Q: The target is Elongin-B: MDVFLMIRRHKTTIFTDAKESSTVFELKRIVEGILKRPPDEQRLYKDDQLLDDGKTLGECGFTSQTARPQAPATVGLAFRAEDTFEALCIEPFSSPPELPDVMKPQDSGSSANEQAVQ

The starting minibinder is: QRRRELREEKARIFKPIAEKVFREEGLDVRIEFSFDEFEPLSDNTYVRIIELPGGEVVYLAFTLPDQ

Folding the sequences together gives this model.
Amino acid sequence: MDVFLMIRRHKTTIFTDAKESSTVFELKRIVEGILKRPPDEQRLYKDDQLLDDGKTLGECGFTSQTARPQAPATVGLAFRAEDTFEALCIEPFSSPPELPDVMKPQDSGSSANEQAVQ
Amino acid sequence: QRRRELREEKARIFKPIAEKVFREEGLDVRIEFSFDEFEPLSDNTYVRIIELPGGEVVYLAFTLPDQ
């Protein structure tokens, strides 16, 4: 059974599929190929729960019903910096900042002029 | 050959997945998906890199079954 995942760290997202029967360690190998960090420098999470290398993705709660193509499940990723793992941190996707519109008045006290800014 | 067909099938699967996520986040990202846009990472794993305007880097990666 295939599960569909988003492995996310900071501003990085990896969309991938895996077998429900594959292990967390095997998923770290995929991450290693892409981000060039070995598994012993990786921590993977479901929500805030650290995942054990030897467990299958299904044992961690990633199933074909909960990790679907139209709604992939999120796997948190943190790296080790030297001797200390960073905290898990996933940046939300963001729109680019709008370019300043020099033809629009900029109002430091109100920023939503098409809205209620002015 | 059959591996080319499998790569094309996987690319077709990941296109709507990624586009749905981008759309839900309000991103206007146009992705042209073909198997030629995925580079081999290993014997069975292929990856495509997409850089988003907000500085995000997105990897689409899939693994084919052993031959």
């Amino acid at each position: 059974m295939d599960v569909f995942l988003m492995i996310r760290r900071h501003k990085t997202t990896i969309f991938t599929d895996a077998k429900e029967s594959s292990t967390v360690f095997e998923l770290k190998r995929i991450v290693e190929g892409i981000l060039k960090r070995p598994p012993d420098e990786q921590r993977l999470y479901k929500d805030d729960q650290l995942l054990d290398d030897g467990k299958t993705l299904g044992e961690c709660g990633f199933t074909s019903q909960t990790a679907r193509p139209q709604a992939p499940a999120t796997v948190g990723l943190a790296f080790r910096a030297e001797d200390t793992f960073e905290a898990l941190c996933i940046e939300p996707f963001s729109s680019p900042p709008e370019l300043p519109d020099v033809m629009k008045p900029q109002d430091s006290g109100s920023s939503a002029n098409e809205q209620a800014v002015q | 050959q059959r591996r080319r067909e499998l790569r094309e099938e996987k690319a077709r699967i990941f296109k709507p997945i990624a586009e749905k996520v981008f759309r839900e986040e309000g991103l206007d990202v146009r992705i042209e998906f073909s198997f030629d846009e995925f580079e081999p990472l290993s014997d069975n794993t292929y990856v495509r890199i997409i850089e988003l305007p907000g500085g995000e880097v997105v990897y689409l990666a899939f693994t084919l079954p052993d031959q």

A: All structures and effects on binding here are a model's predictions, plausible but unmeasured.

Q: What do the binder changes K20Q and V57S do?

A: They are predicted to be neutral, so the start remains the incumbent. Binder position 20, in the helix, loses its hydrogen bond to target Q70. Position 57, in a strand, pairs with target K11 and T13 through its backbone, which serine can also do.

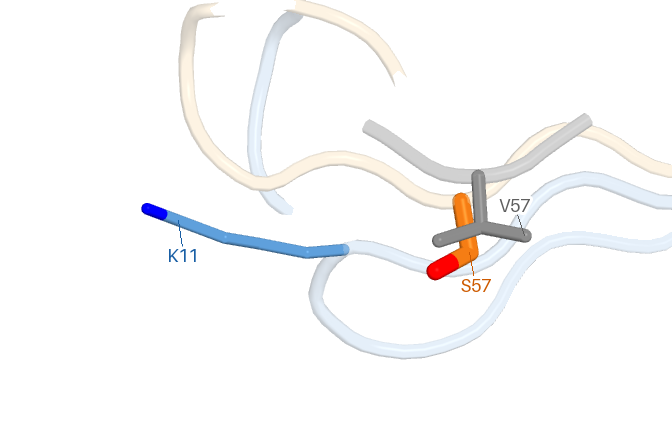
V57S beside target K11, with the old side chain gray, the new one orange and the target blue. Throughout, dashed lines are the polar contacts of just the one model drawn; only those that persist from model to model count as bonds in the text.

Q: What about F14M, L41I and A61T?

A: This design ranks better and becomes the incumbent. Binder T61 keeps its strand pairing with target F15 and now rests against target T16 and I34, while binder T63 gains a backbone hydrogen bond to target D17. Binder M14 touches less than phenylalanine did, and loop residue I41 keeps leucine's partners. A better seated strand may explain the gain, but no change is isolated.

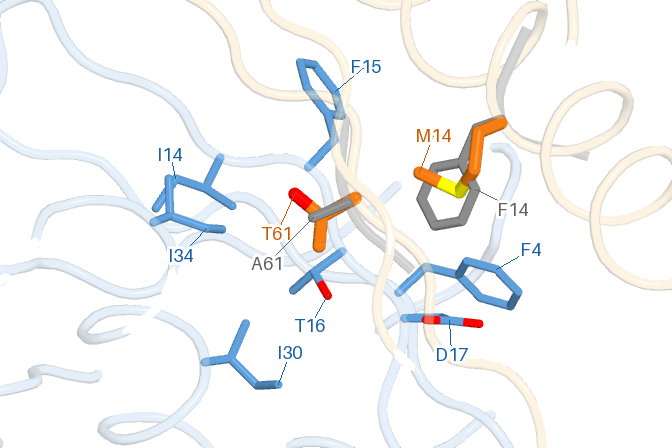
A61T and F14M with target F4, F15, T16, D17 and I34.

Q: And V21I with E56Q?

A: The pair underperforms in silico. Binder Q56 trades hydrogen bonds with target S94 for bonds to the backbone of target E91 and P92. Binder I21 keeps valine's partners, but its neighbours A18 and F22 leave target F15, so the extra bulk may nudge the helix.

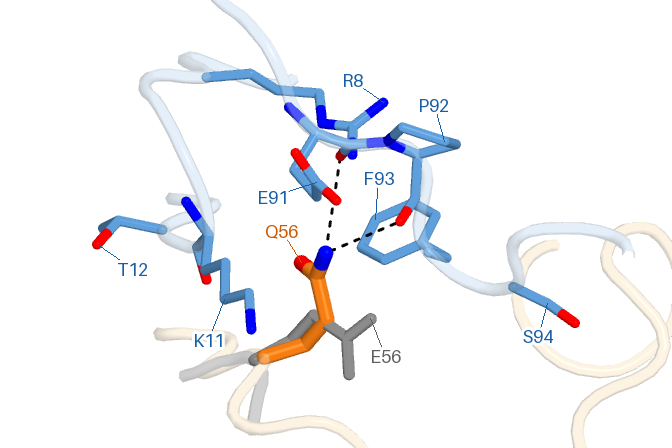
E56Q with target K11 and E91 through S94.

Q: How do F22L and T61F fare?

A: They come out behind in the prediction. Binder L22 loses target F15. The binder's new F61 ring reaches target I30, but binder I41 and V47 lose target I34, and binder T63 loses its bond to target D17. The ring may crowd this patch.

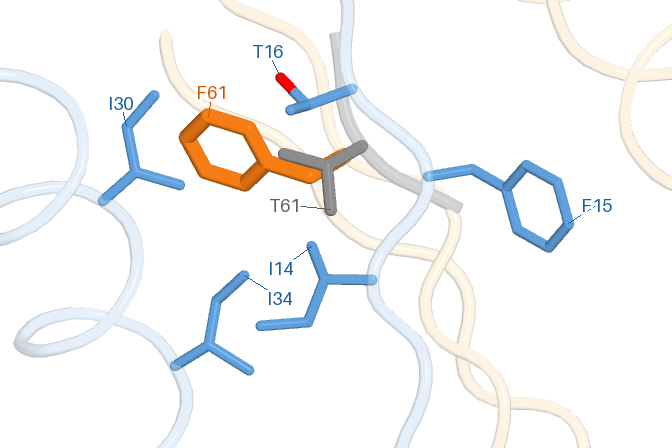
T61F with target T16, I30 and I34.

Q: What happens with K20R and E56Q?

A: The modelled interface improves, making this the incumbent. Binder R20 hydrogen bonds to the backbone of target P69 instead of Q70, while still lying against Q70. Binder Q56 again bonds to target E91 and P92, and binder V21 gains target F93. Since both designs share E56Q, the earlier setback may stem from V21I, this gain from K20R, or both.

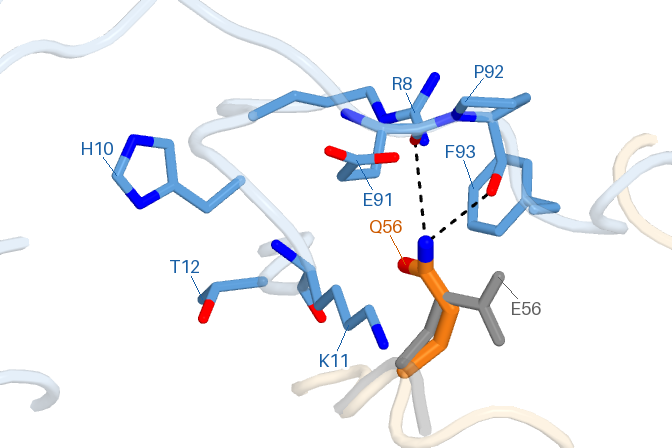
E56Q with target K11, E91, P92 and F93.

Q: What of K10R and Y59F?

A: The design ranks about level, and the incumbent stays. Binder R10 adds a salt bridge to target D2 alongside D17, without evident benefit. Binder F59 covers target T12, I14, I34 and L35 as tyrosine does, suggesting that the hydroxyl is dispensable.

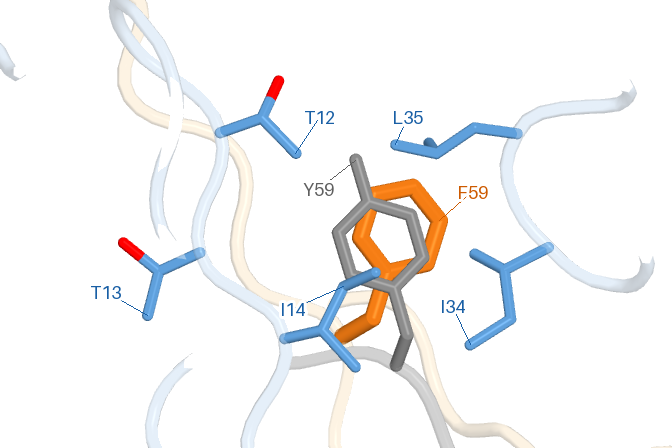
Y59F with target T12, I14, I34 and L35.

Q: And K10R paired with F22L?

A: This is also predicted to be neutral and is not kept. Binder R10 again bridges target D2 and D17, while binder position 22 shifts from target F15 to F93, perhaps an even hydrophobic trade.

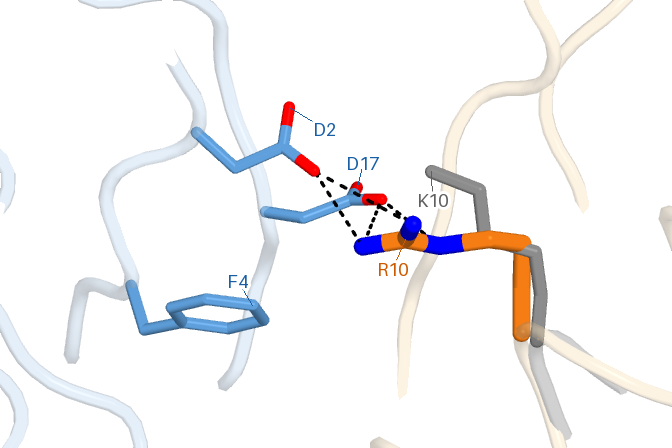
K10R with target D2, F4 and D17.

Q: What if K10R and Y59F come with T63A?

A: That design ranks far worse. K10R and Y59F were neutral together, which points to T63A. Binder A63 loses the hydrogen bond to target D17, and binder R10 reaches target D17 but not D2. The lost bond uses the binder's backbone, so threonine, which favors strands, probably helps by holding that backbone in place.

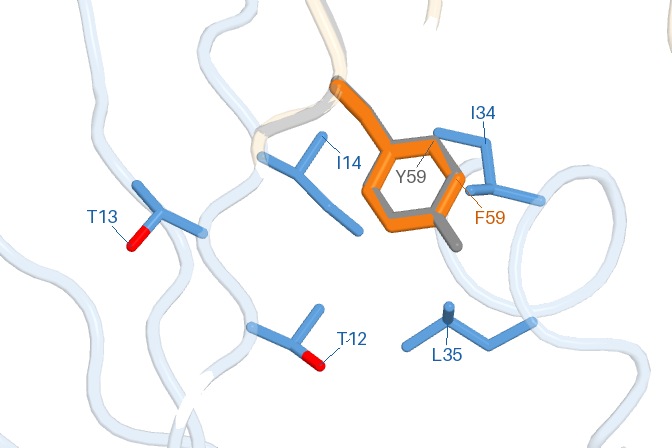
Y59F beside target T12, T13, I14, I34 and L35.

Q: How about V21W and L27F?

A: The modelled interface deteriorates sharply. Binder V21 nestles among target M6, F15, P72 and F93, and tryptophan there loses F15. Binder loop residue 27 loses target S94, while binder M14 and I17 come off target F4. The larger rings seem to prop the helix away.

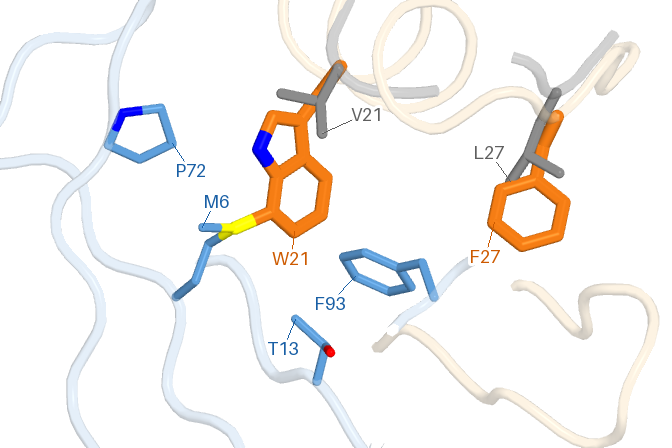
V21W and L27F with target M6, P72 and F93, the old binder overlaid on the new pose.

Q: What do E37G and Y59F do?

A: They make no appreciable difference in silico and are dropped. Binder position 37 lies in a loop with no lasting target contact before or after, and binder F59 preserves tyrosine's contacts.

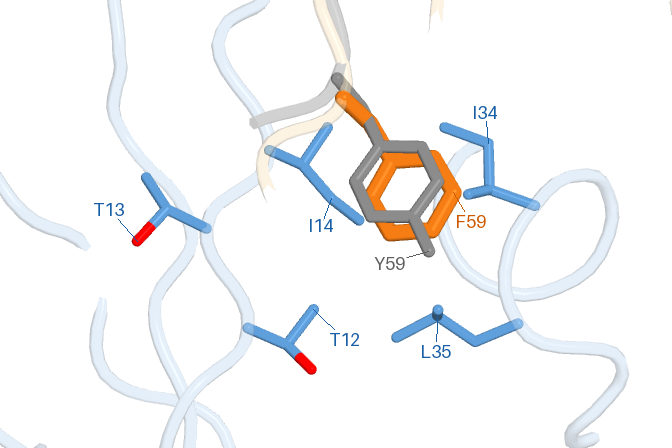
Y59F near target I14, I34 and L35.

Q: And F22L together with Y59F?

A: The design roughly ties with the incumbent, which stays. Binder L22 again exchanges target F15 for F93, and binder F59 keeps its partners. Nearby losses, including binder I17 leaving target F15, appear tolerable.

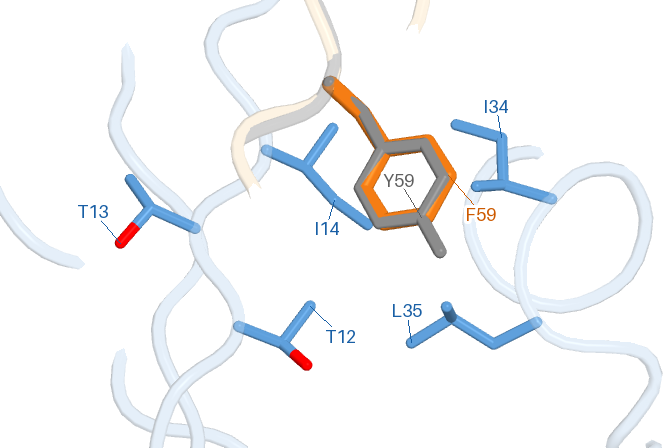
Y59F among target T12, I14, I34 and L35.

Q: How do Q56Y and T61S compare?

A: They come out about even and are not carried forward. Binder Y56 lies along target K11, E91, P92 and F93, keeping the hydrogen bond to P92 but not E91. Binder S61 retains strand pairing but, lacking threonine's methyl, no longer rests on target T16 and I34. The effects may be small or may cancel.

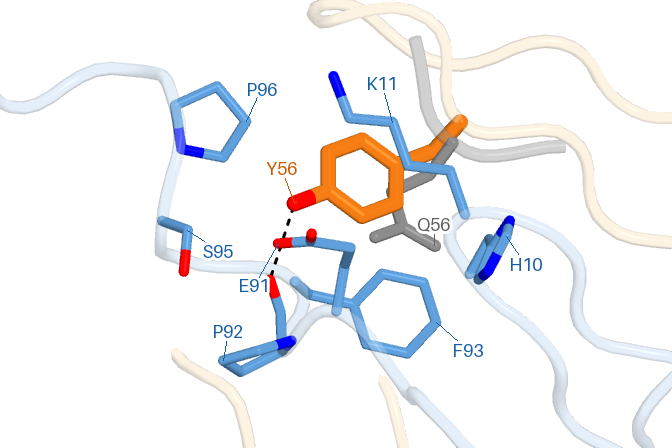
Q56Y with target K11, E91, P92 and F93.

Q: What about L27D, V57I and T61N?

A: Together they are predicted to be strongly deleterious. Binder L27 lies against target F93 and S94, whereas aspartate finds no stable partner. Binder I57 and N61 keep their strand pairing, with N61 adding a hydrogen bond to target T16, but binder A18 and F22 lose target F15. A charge beside the target's F93 ring is a plausible cause, though it is not isolated.

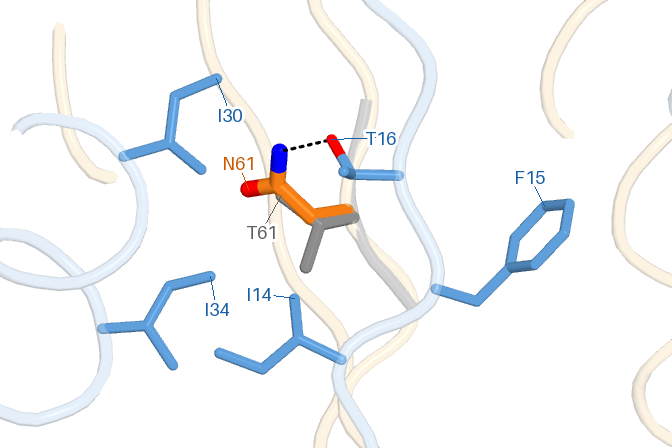
T61N with target F15, T16 and I34.

Q: And M14L, E25D and Y59D?

A: This design falls far behind in the prediction. Binder D59 keeps its backbone bonds but loses target T12 and L35, placing a charge on a largely hydrophobic patch. Binder L14 gives up methionine's contacts with target F4 and F15, while binder D25 keeps glutamate's contacts. Positions 59 and 14 are therefore the likelier causes.

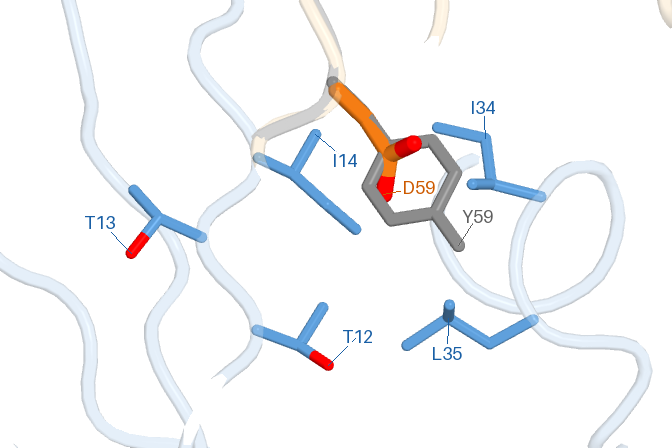
Y59D with target T12, I14, I34 and L35.

Q: What comes of E25I, Q56Y and V57L?

A: They underperform badly in silico. The binder settles differently, with I25 losing the backbone hydrogen bond to target S94, and binder M14 and I17 leaving target F4. Binder Y56 loses the bond to target E91, while binder L57 keeps its strand pairing. Q56Y was tolerated alongside T61S, so suspicion falls on E25I, V57L or the combination.

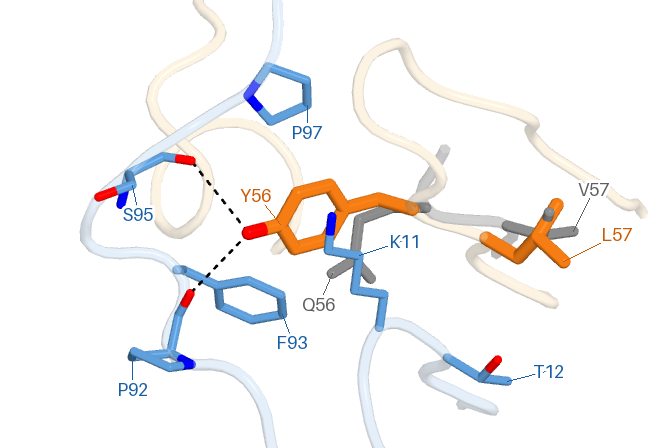
Q56Y and V57L with target K11, T12, P92 and F93, the old binder overlaid on the new pose.

Q: How do I13Y and F62L do?

A: They rank worse. Binder Y13 leans on target F4, which isoleucine only grazes, but binder M14 loses that same ring. Binder L62 makes no lasting target contact, and neighbouring T63 loses its bond to target D17. Binder F62 itself only brushes the target, so it may matter by supporting the strand.

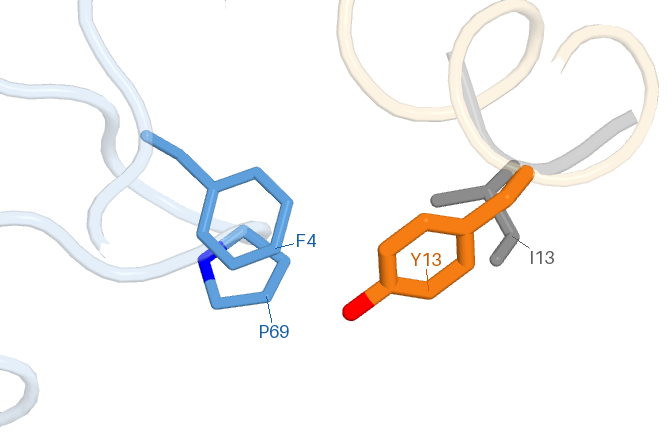
I13Y with target F4 and P69.

Q: And L60F, T61V and F62E?

A: The modelled interface deteriorates greatly. Binder F60 still meets target F15, but binder V61 loses target I34, and binder E62 has no stable target partner. Binder T63 and M14 again lose target D17 and F4, respectively. Added bulk at 60 or charge at 62 may unsettle the strand, but the contacts cannot apportion the blame.

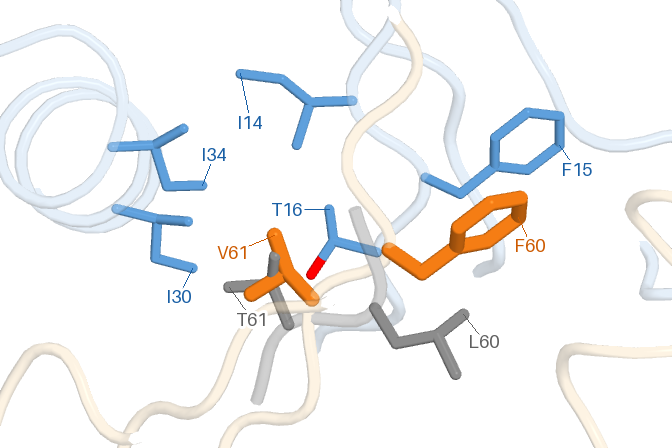
T61V and L60F with target I14, F15, T16 and I34.

Q: Which design is best overall?

A: The incumbent carrying F14M, K20R, L41I, E56Q and A61T outperforms the start in silico, with moderate confidence in its predicted interface. Its sequence is: QRRRELREEKARIMKPIAERVFREEGLDVRIEFSFDEFEPISDNTYVRIIELPGGQVVYLTFTLPDQ

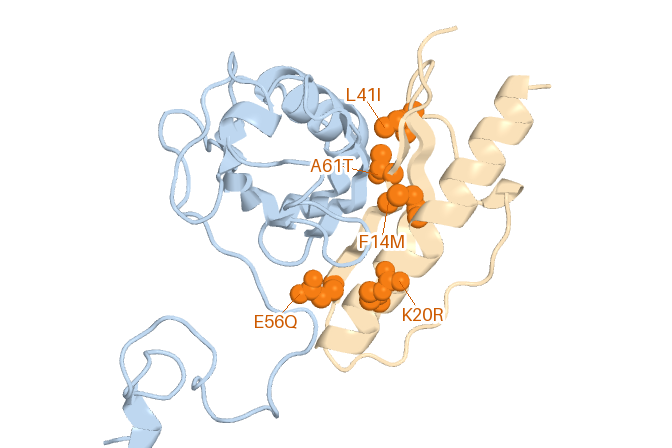
The final complex, with the target pale blue, the binder pale orange and side chains that differ from the start as orange spheres.

Q: What does this target want from a binder?

A: The predictions favor a binder strand whose positions 57, 59 and 61 pair through the backbone with target K11, T13 and F15. That strand does best with an aromatic ring at 59 over target I14, I34 and L35, a small residue such as threonine or serine at 61, phenylalanine retained at 62, and threonine at 63 beside target D17. Glutamine at binder 56 suits the backbone of target E91 and P92.

They also favor hydrophobic binder residues M14, I17, V21 and L27 across target F4, M6, F15 and F93, with binder V58 and L60 on target F15. Around these sit binder R20 near target P69, binder E25 by target S94, and a positive charge at binder 10 facing target D17.

Alanine at binder 63 is the clearest thing to avoid. Designs with large rings at binder 21, 27 or 61, or acidic residues at 27, 59 or 62, also rank worse, though those changes always come with others.